A binder facing an exposed β-sheet has to satisfy two kinds of chemistry at once: it must cover nonpolar side chains while finding partners for the polar groups it strips of water. The site on MliC, the membrane-bound inhibitor of c-type lysozyme from Rhodobacterales, poses this problem, for its strands carry aromatic, aliphatic, polar and acidic residues side by side. The binder is a nanobody of 122 residues, and both chains are numbered sequentially rather than by an antibody scheme. Every structure and binding outcome here comes from computation, not experiment.

Target sequence: MKKIALLLAFLPAAAFAEERVFECDAPDAEHPEMAAKLVKYDGQQKGHITIGDIDKDVDVFPGLDTLTYLYIGDGYTLHYNVHPEKGTFDYSASGSKSGWGKGACREITGQ

Starting nanobody: EVQLVESGGGLVQPGGSLTLSCAASGFTFSNYLMAWYRQAPGKKRELVAGINIDGYILYADSVKGRFTISRDNAKNSVYLQMNSLRAEDTAVYYCAAFAQDREDYSRPYGYWGQGTLVTVSS

At the outset, binder Leu33, Leu47 and Leu58 gather around target Phe61. In CDR2, Asn52 and Asp54 hydrogen-bond to the target backbone at Pro62 and Leu64. In CDR3, Phe98 and Tyr109 lie against target His79, and Gln100 hydrogen-bonds to target Thr68. Framework residues Tyr37 and Trp112 cover target Ile72 and Thr77.

The first variant, Y109L+G110Q, is predicted to bind more strongly than the starting design. Binder Tyr109 rests on target His79, whereas its replacement leucine meets Ser92. Binder Gly110 has no lasting contact, but glutamine reaches target Ser92 and Ser94 with hydrogen bonds, and the backbone of binder Ala99 gains a bond to target His79. An amide suits these serine hydroxyls, though the two replacements cannot be credited separately. Both are carried forward.

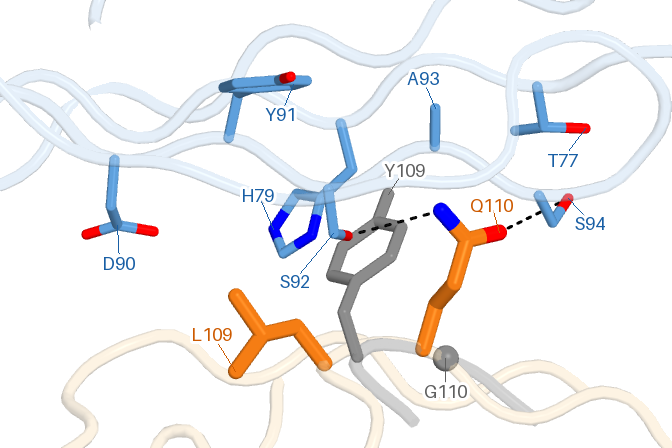
Y109L+G110Q near target His79, Ser92 and Ser94, with old side chains gray, new ones orange and target residues blue. Here and below, any dashes link polar atoms that lie close in one sampled model; the text counts only contacts that most of the models share.

With L33R on the binder, predicted affinity falls far below that of the best design so far. Leucine lies against target Phe61 and Thr68, while the arginine variant cannot be placed reliably. A long, charged side chain is probably costly to bury beside the phenyl ring. Leucine stays.

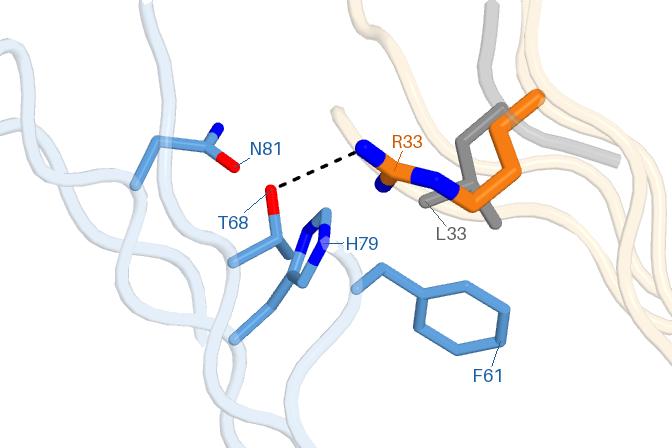
L33R with target Phe61, Thr68, His79 and Asn81.

With L33F+Y56F in place, the modelled target is engaged less well than by the best design so far. Binder Phe33 adds target Leu70 to leucine's contacts, and binder Phe56 extends from target Pro62 to Gly63 and Leu64. However, binder Ala99 loses its bond to target His79, and binder Gln110 its packing against Ser94. Local gains may come at the expense of fit elsewhere, and neither replacement is kept.

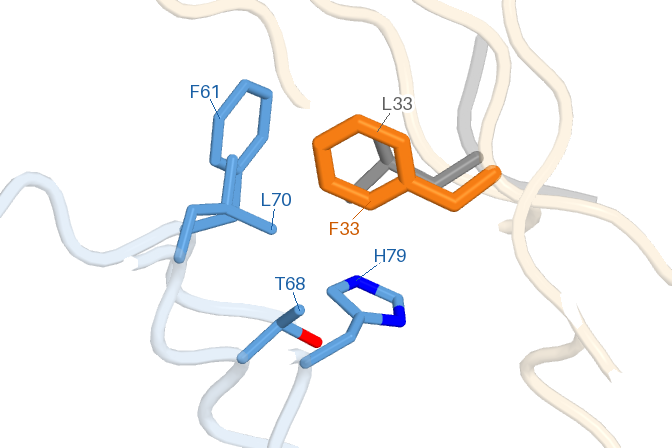
L33F beside target Phe61, Thr68, Leu70 and His79.

L58K+Q110N yields a binder expected to grip the target far less firmly than the best design so far. No dependable arrangement emerges. Lysine puts a charge where leucine touches target Gln45, Asp59 and Phe61, and asparagine shortens the side chain that reaches target Ser92 and Ser94. Either could be responsible, and the pair is dropped.

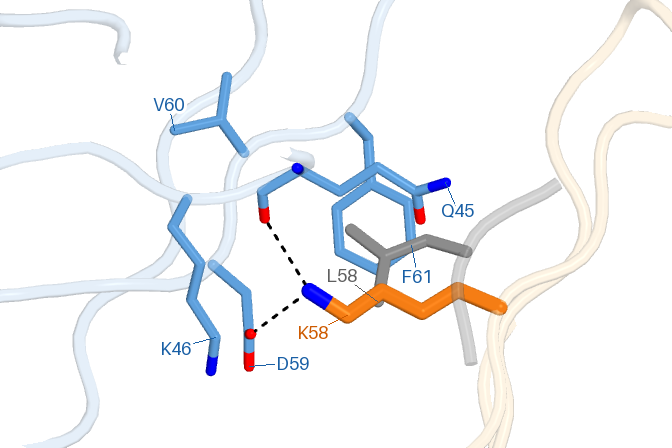
L58K near target Gln45, Lys46, Asp59 and Phe61.

On this prediction, L33H+Y56F would make binding much weaker. The geometry is too uncertain to assign new contacts. Histidine brings polar ring nitrogens to leucine's place beside target Phe61, a plausible liability, but the binder ring on target Pro62 also loses its hydroxyl, so the cause is not isolated. The best design so far stands.

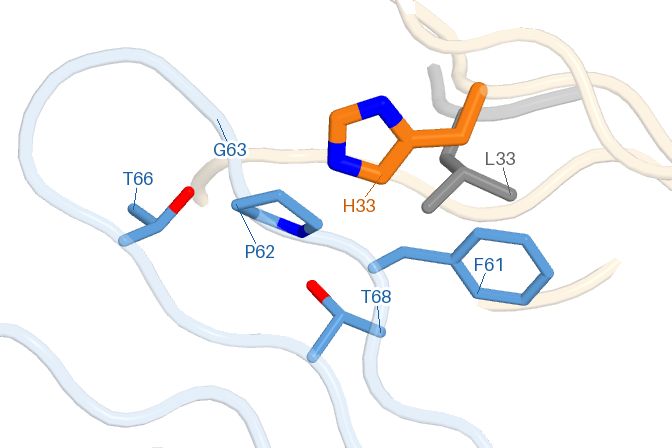
L33H with target Phe61, Pro62, Thr66 and Thr68.

The variant G50V+L58K has higher computed affinity than the best design so far. Binder Gly50 only grazes target Phe61, whereas valine sits against the ring. Binder Lys58 retains leucine's contacts with target Asp59 and Phe61 and forms a salt bridge to the aspartate, although it also approaches the like charge of target Lys46. Binder Leu33 shifts from target Thr68 to Leu70. The added nonpolar contact or the ion pair could explain the gain, and both replacements are carried forward.

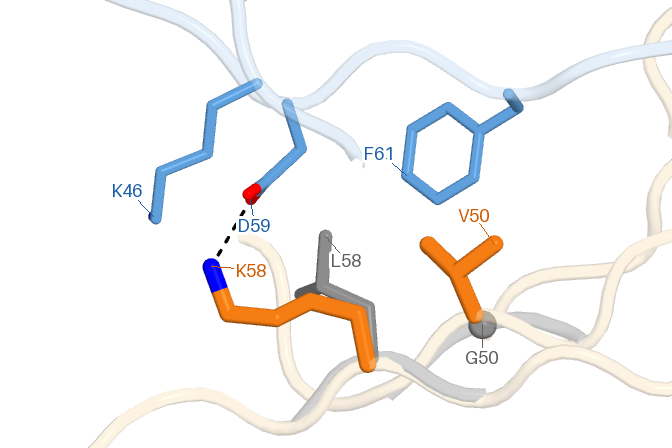
G50V+L58K near target Lys46, Asp59 and Phe61, with the old binder laid onto the new pose.

With L33Q+S106P in place, predicted engagement is far poorer than in the best design so far, and no trustworthy complex results. Glutamine substitutes an amide for the hydrocarbon on target Phe61 and Leu70. Binder Ser106 has no persistent contact to lose, but proline could constrain CDR3 unfavorably. Neither is retained.

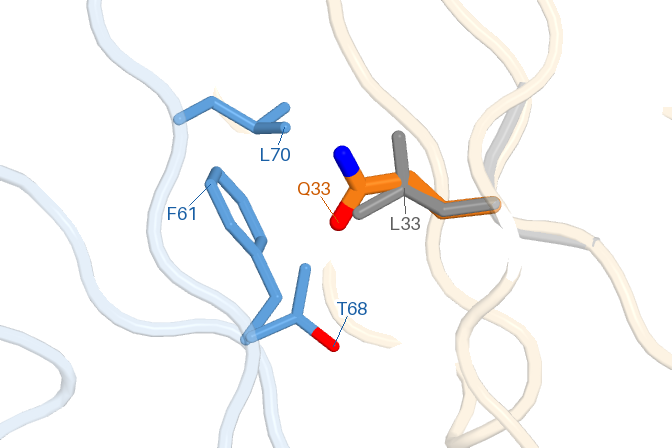
L33Q beside target Phe61, Thr68 and Leu70, with the variant laid onto the earlier design's pose.

Q100N yields a binder with a much looser predicted grip than the best design so far. Binder Gln100 hydrogen-bonds to target Thr68 and the Phe61 backbone while lying against Gly63 and Thr68. The asparagine variant has no well-defined placement. Since it offers the same amide on a chain one methylene shorter, reach is probably what matters. Glutamine stays.

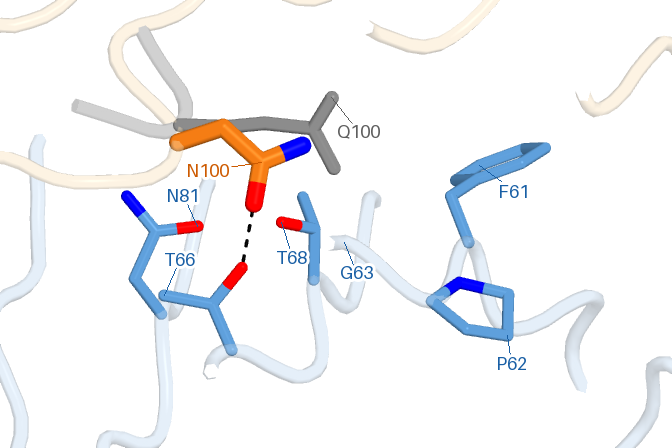
Q100N among target Phe61, Gly63, Thr66, Thr68 and Asn81.

By the calculation, L33D+I53T would greatly weaken binding. Binder Leu33 covers target Phe61 and Leu70, and binder Ile53 touches Gly63; where their replacements would sit is unresolved. Both make the surface more polar, and removing water from a carboxylate is likely to be especially expensive. The pair is set aside.

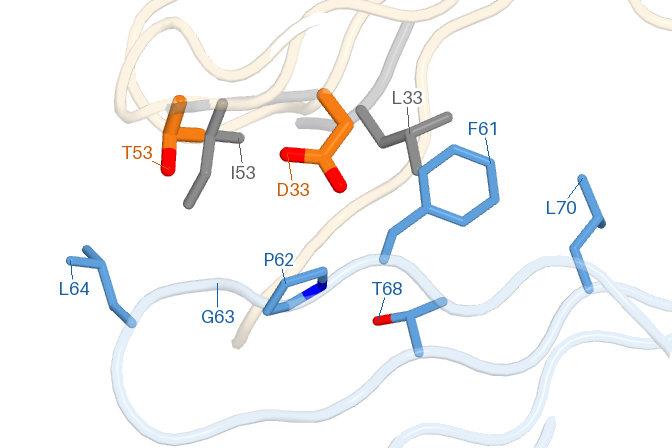
L33D+I53T near target Phe61, Gly63, Thr68 and Leu70.

With K58L on the binder, predicted affinity rises above that of the best design so far. The restored leucine still touches target Asp59 and Phe61, shedding both the salt bridge and the close approach to target Lys46. Elsewhere, binder Pro108 gains contact with target Trp100. The ion pair apparently does not repay lysine's desolvation and repulsion, which points to valine as the source of the gain in G50V+L58K. Leucine is carried forward.

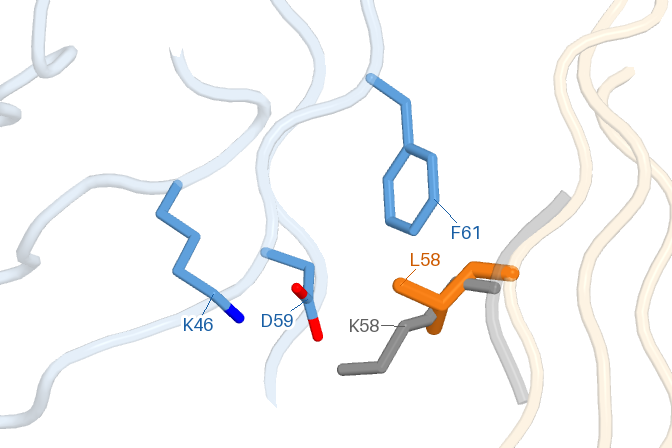
K58L beside target Lys46, Asp59 and Phe61.

With V50G+R102S in place, the target is predicted to be engaged better than by the best design so far. Glycine gives up valine's packing against target Phe61. Binder Arg102 only brushes target His83 and Asp90, and serine makes no regular contact, so the local changes do not explain the gain. Binder Asp54, however, gains contact with target Gly63 and a bond to the Leu64 backbone, while binder Leu33 returns from target Leu70 to Thr68. The nanobody may be seated differently. Both replacements are kept.

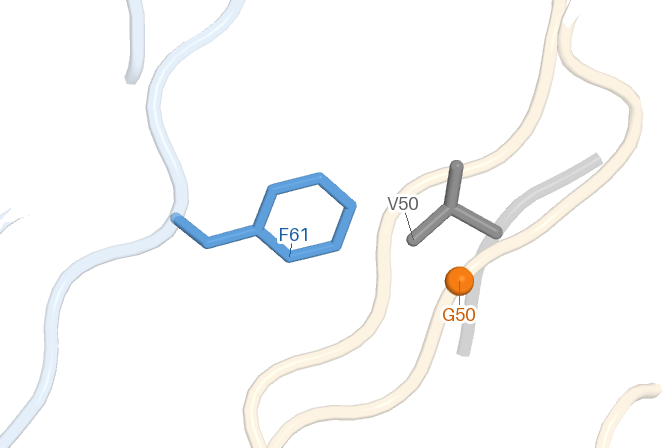
V50G next to target Phe61.

L58E yields a binder modelled to hold the target far less firmly than the best design so far. Leucine lies on target Asp59 and Phe61. Glutamate still meets the ring, and touches target Gln45, but brings its negative charge close to the aspartate. Repulsion is the likely penalty, accompanied by rearranged hydrogen bonds at binder Gln100. Leucine remains.

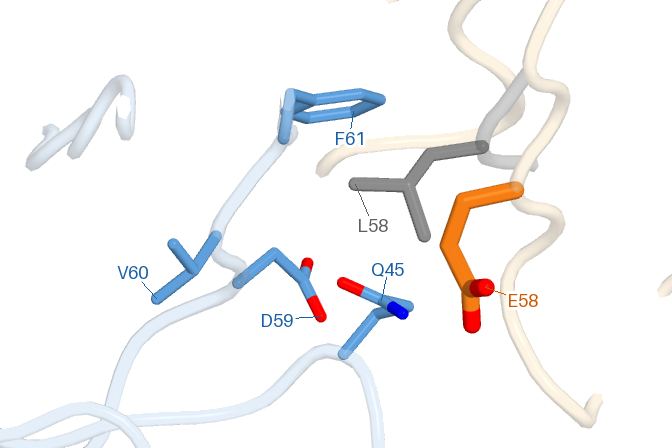
L58E with target Gln45, Asp59 and Phe61.

On this prediction, N52I+E103D would make binding far weaker. Binder Asn52 hydrogen-bonds to the backbone of target Pro62, which an isoleucine side chain cannot do; it merely skims Pro62 and Gly63. Binder Asp54 also loses its hold on target Gly63 and Leu64. Neither acid at binder position 103 makes a stable contact, so suspicion falls on N52I, although it is not tested alone. Both are discarded.

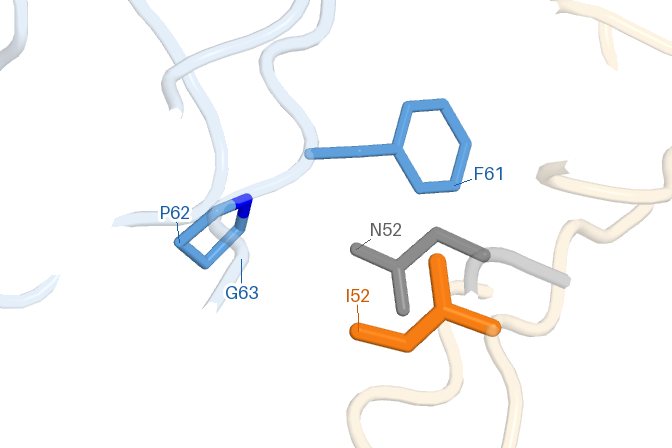
N52I beside target Phe61, Pro62 and Gly63.

For L33Q+L109H, computed affinity drops steeply relative to the best design so far. Binder Gln33 gains a hydrogen bond to target Thr68 but abandons Phe61. Binder His109 meets target Ser92, whereas Leu109 in the current design rests on target Trp100. Each replacement thus surrenders an aromatic partner, which the new polar contacts apparently cannot offset. Neither is kept.

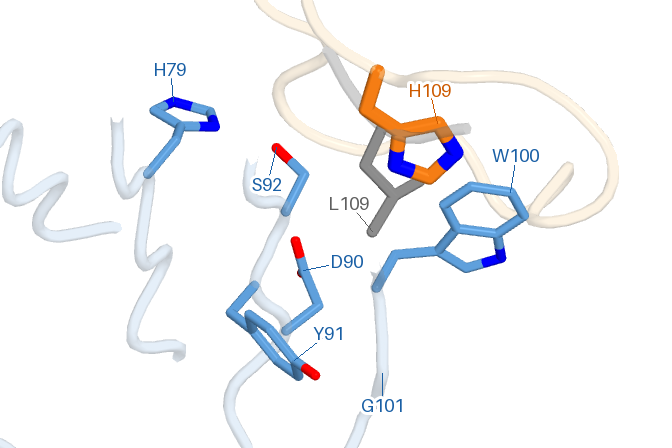
L109H near target His79, Ser92 and Trp100.

With L58A+R107V in place, modelled engagement is much worse than in the best design so far. Alanine touches target Gln45 and Phe61 but lacks leucine's contact with Asp59. Binder Arg107 bonds through its backbone to target Trp100, while valine has no sustained contact, perhaps because its branched side chain alters the loop. Binder Asp54 also releases target Gly63 and Leu64. The loss cannot be apportioned, and the pair is dropped.

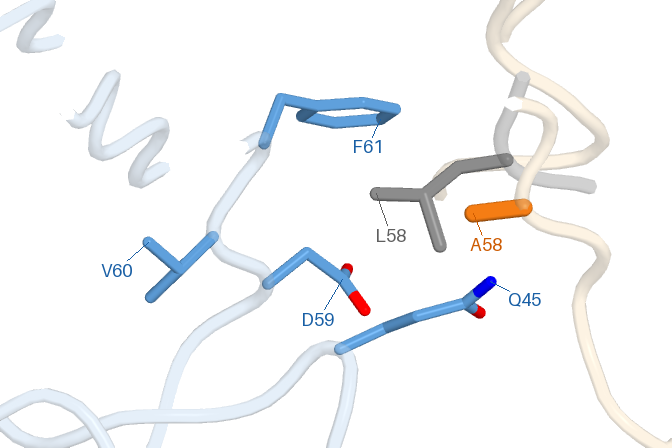
L58A with target Gln45, Asp59 and Phe61.

S106E yields a binder expected to grip far less firmly than the best design so far. Serine only just reaches target Trp100, and glutamate finds no consistent partner, so direct contacts explain little. The effect may travel through CDR3, where Phe98 loses target Thr77 and Gln100 loses its bond to target Thr66, although other contacts form. Serine stays.

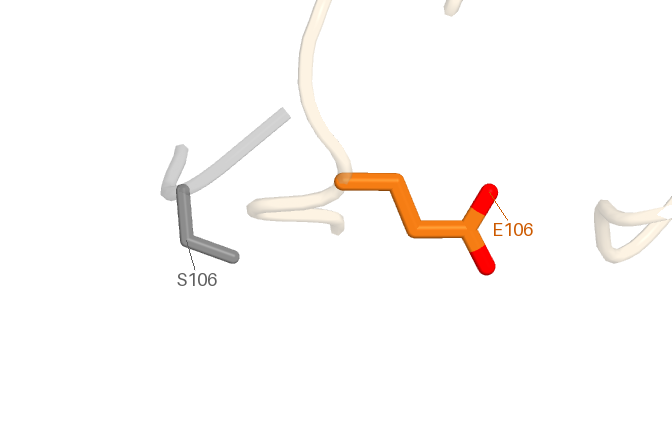
S106E, with the old binder laid onto the new pose and no target residue close enough to be drawn.

As modelled, L58K+A99H would make binding much weaker. Lysine again adds a salt bridge to target Asp59 while touching Phe61. Binder His99 keeps alanine's backbone bond to target His79 and adds one to Asn81. Against this, binder Asp54, Phe98 and Gln100 lose contacts with target Gly63, Thr77 and Thr66, respectively. Lysine's earlier disadvantage may combine with histidine's bulk, but their shares are unknown. Neither is adopted.

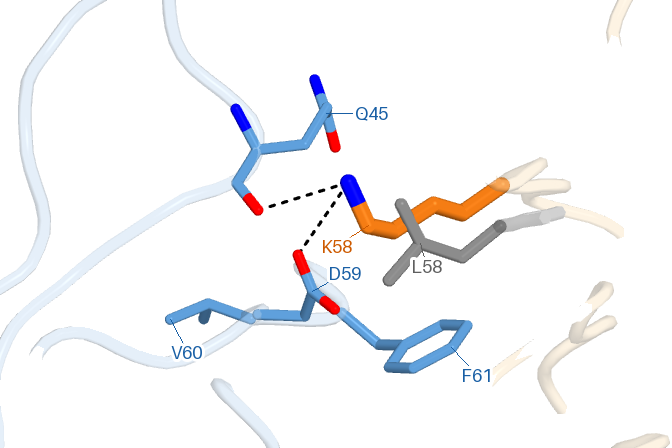
L58K beside target Gln45, Asp59 and Phe61.

The best design overall is the one reached with V50G+R102S, and it is predicted to bind far better than the start, with a confidently modelled interface. Because binder positions 50 and 58 revert, its net change is R102S+Y109L+G110Q. Only R102S distinguishes it from the first variant, so that replacement appears useful despite lacking a direct contact.

Final nanobody: EVQLVESGGGLVQPGGSLTLSCAASGFTFSNYLMAWYRQAPGKKRELVAGINIDGYILYADSVKGRFTISRDNAKNSVYLQMNSLRAEDTAVYYCAAFAQDSEDYSRPLQYWGQGTLVTVSS

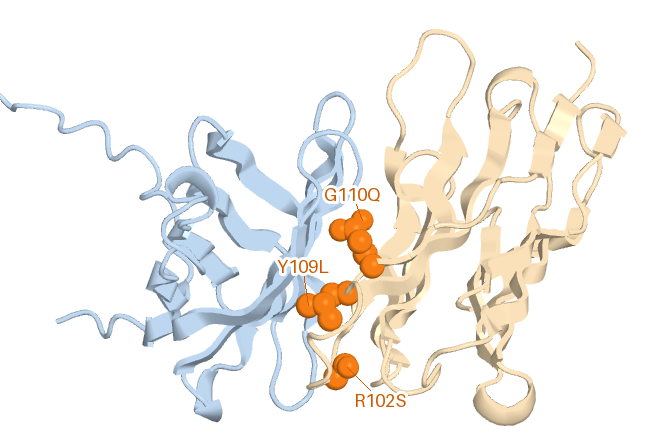
The final complex, with the target pale blue, the binder pale orange and side chains that differ from the start as orange spheres.

The predictions favor a binder that surrounds target Phe61 with medium-sized aliphatic side chains, here Leu33, Leu47 and Leu58. Every variant with a charged, polar or aromatic residue at binder position 33 fares worse, although only arginine is tested alone. At binder position 58, leucine is preferred to lysine despite the salt bridge, and strongly preferred to glutamate beside target Asp59. Binder position 50 accommodates glycine or valine.

Around this core, the predictions favor polar groups of suitable reach: binder Asn52 and Asp54 for the target backbone at Pro62 and Leu64, binder Gln100 for target Thr66 or Thr68, and binder Gln110 for target Ser92 and Ser94. Binder Phe98 covers target Leu70, Thr77 and His79, while binder Tyr105, Arg107, Pro108 and Leu109 hold target Trp100 through backbone bonds and nonpolar contact. The changes to avoid are shortening Gln100, placing glutamate at binder position 106 and, more tentatively, removing the Asn52 amide. On this surface, an added hydrogen bond or ion pair is no assurance of better predicted binding when it costs contacts already in place.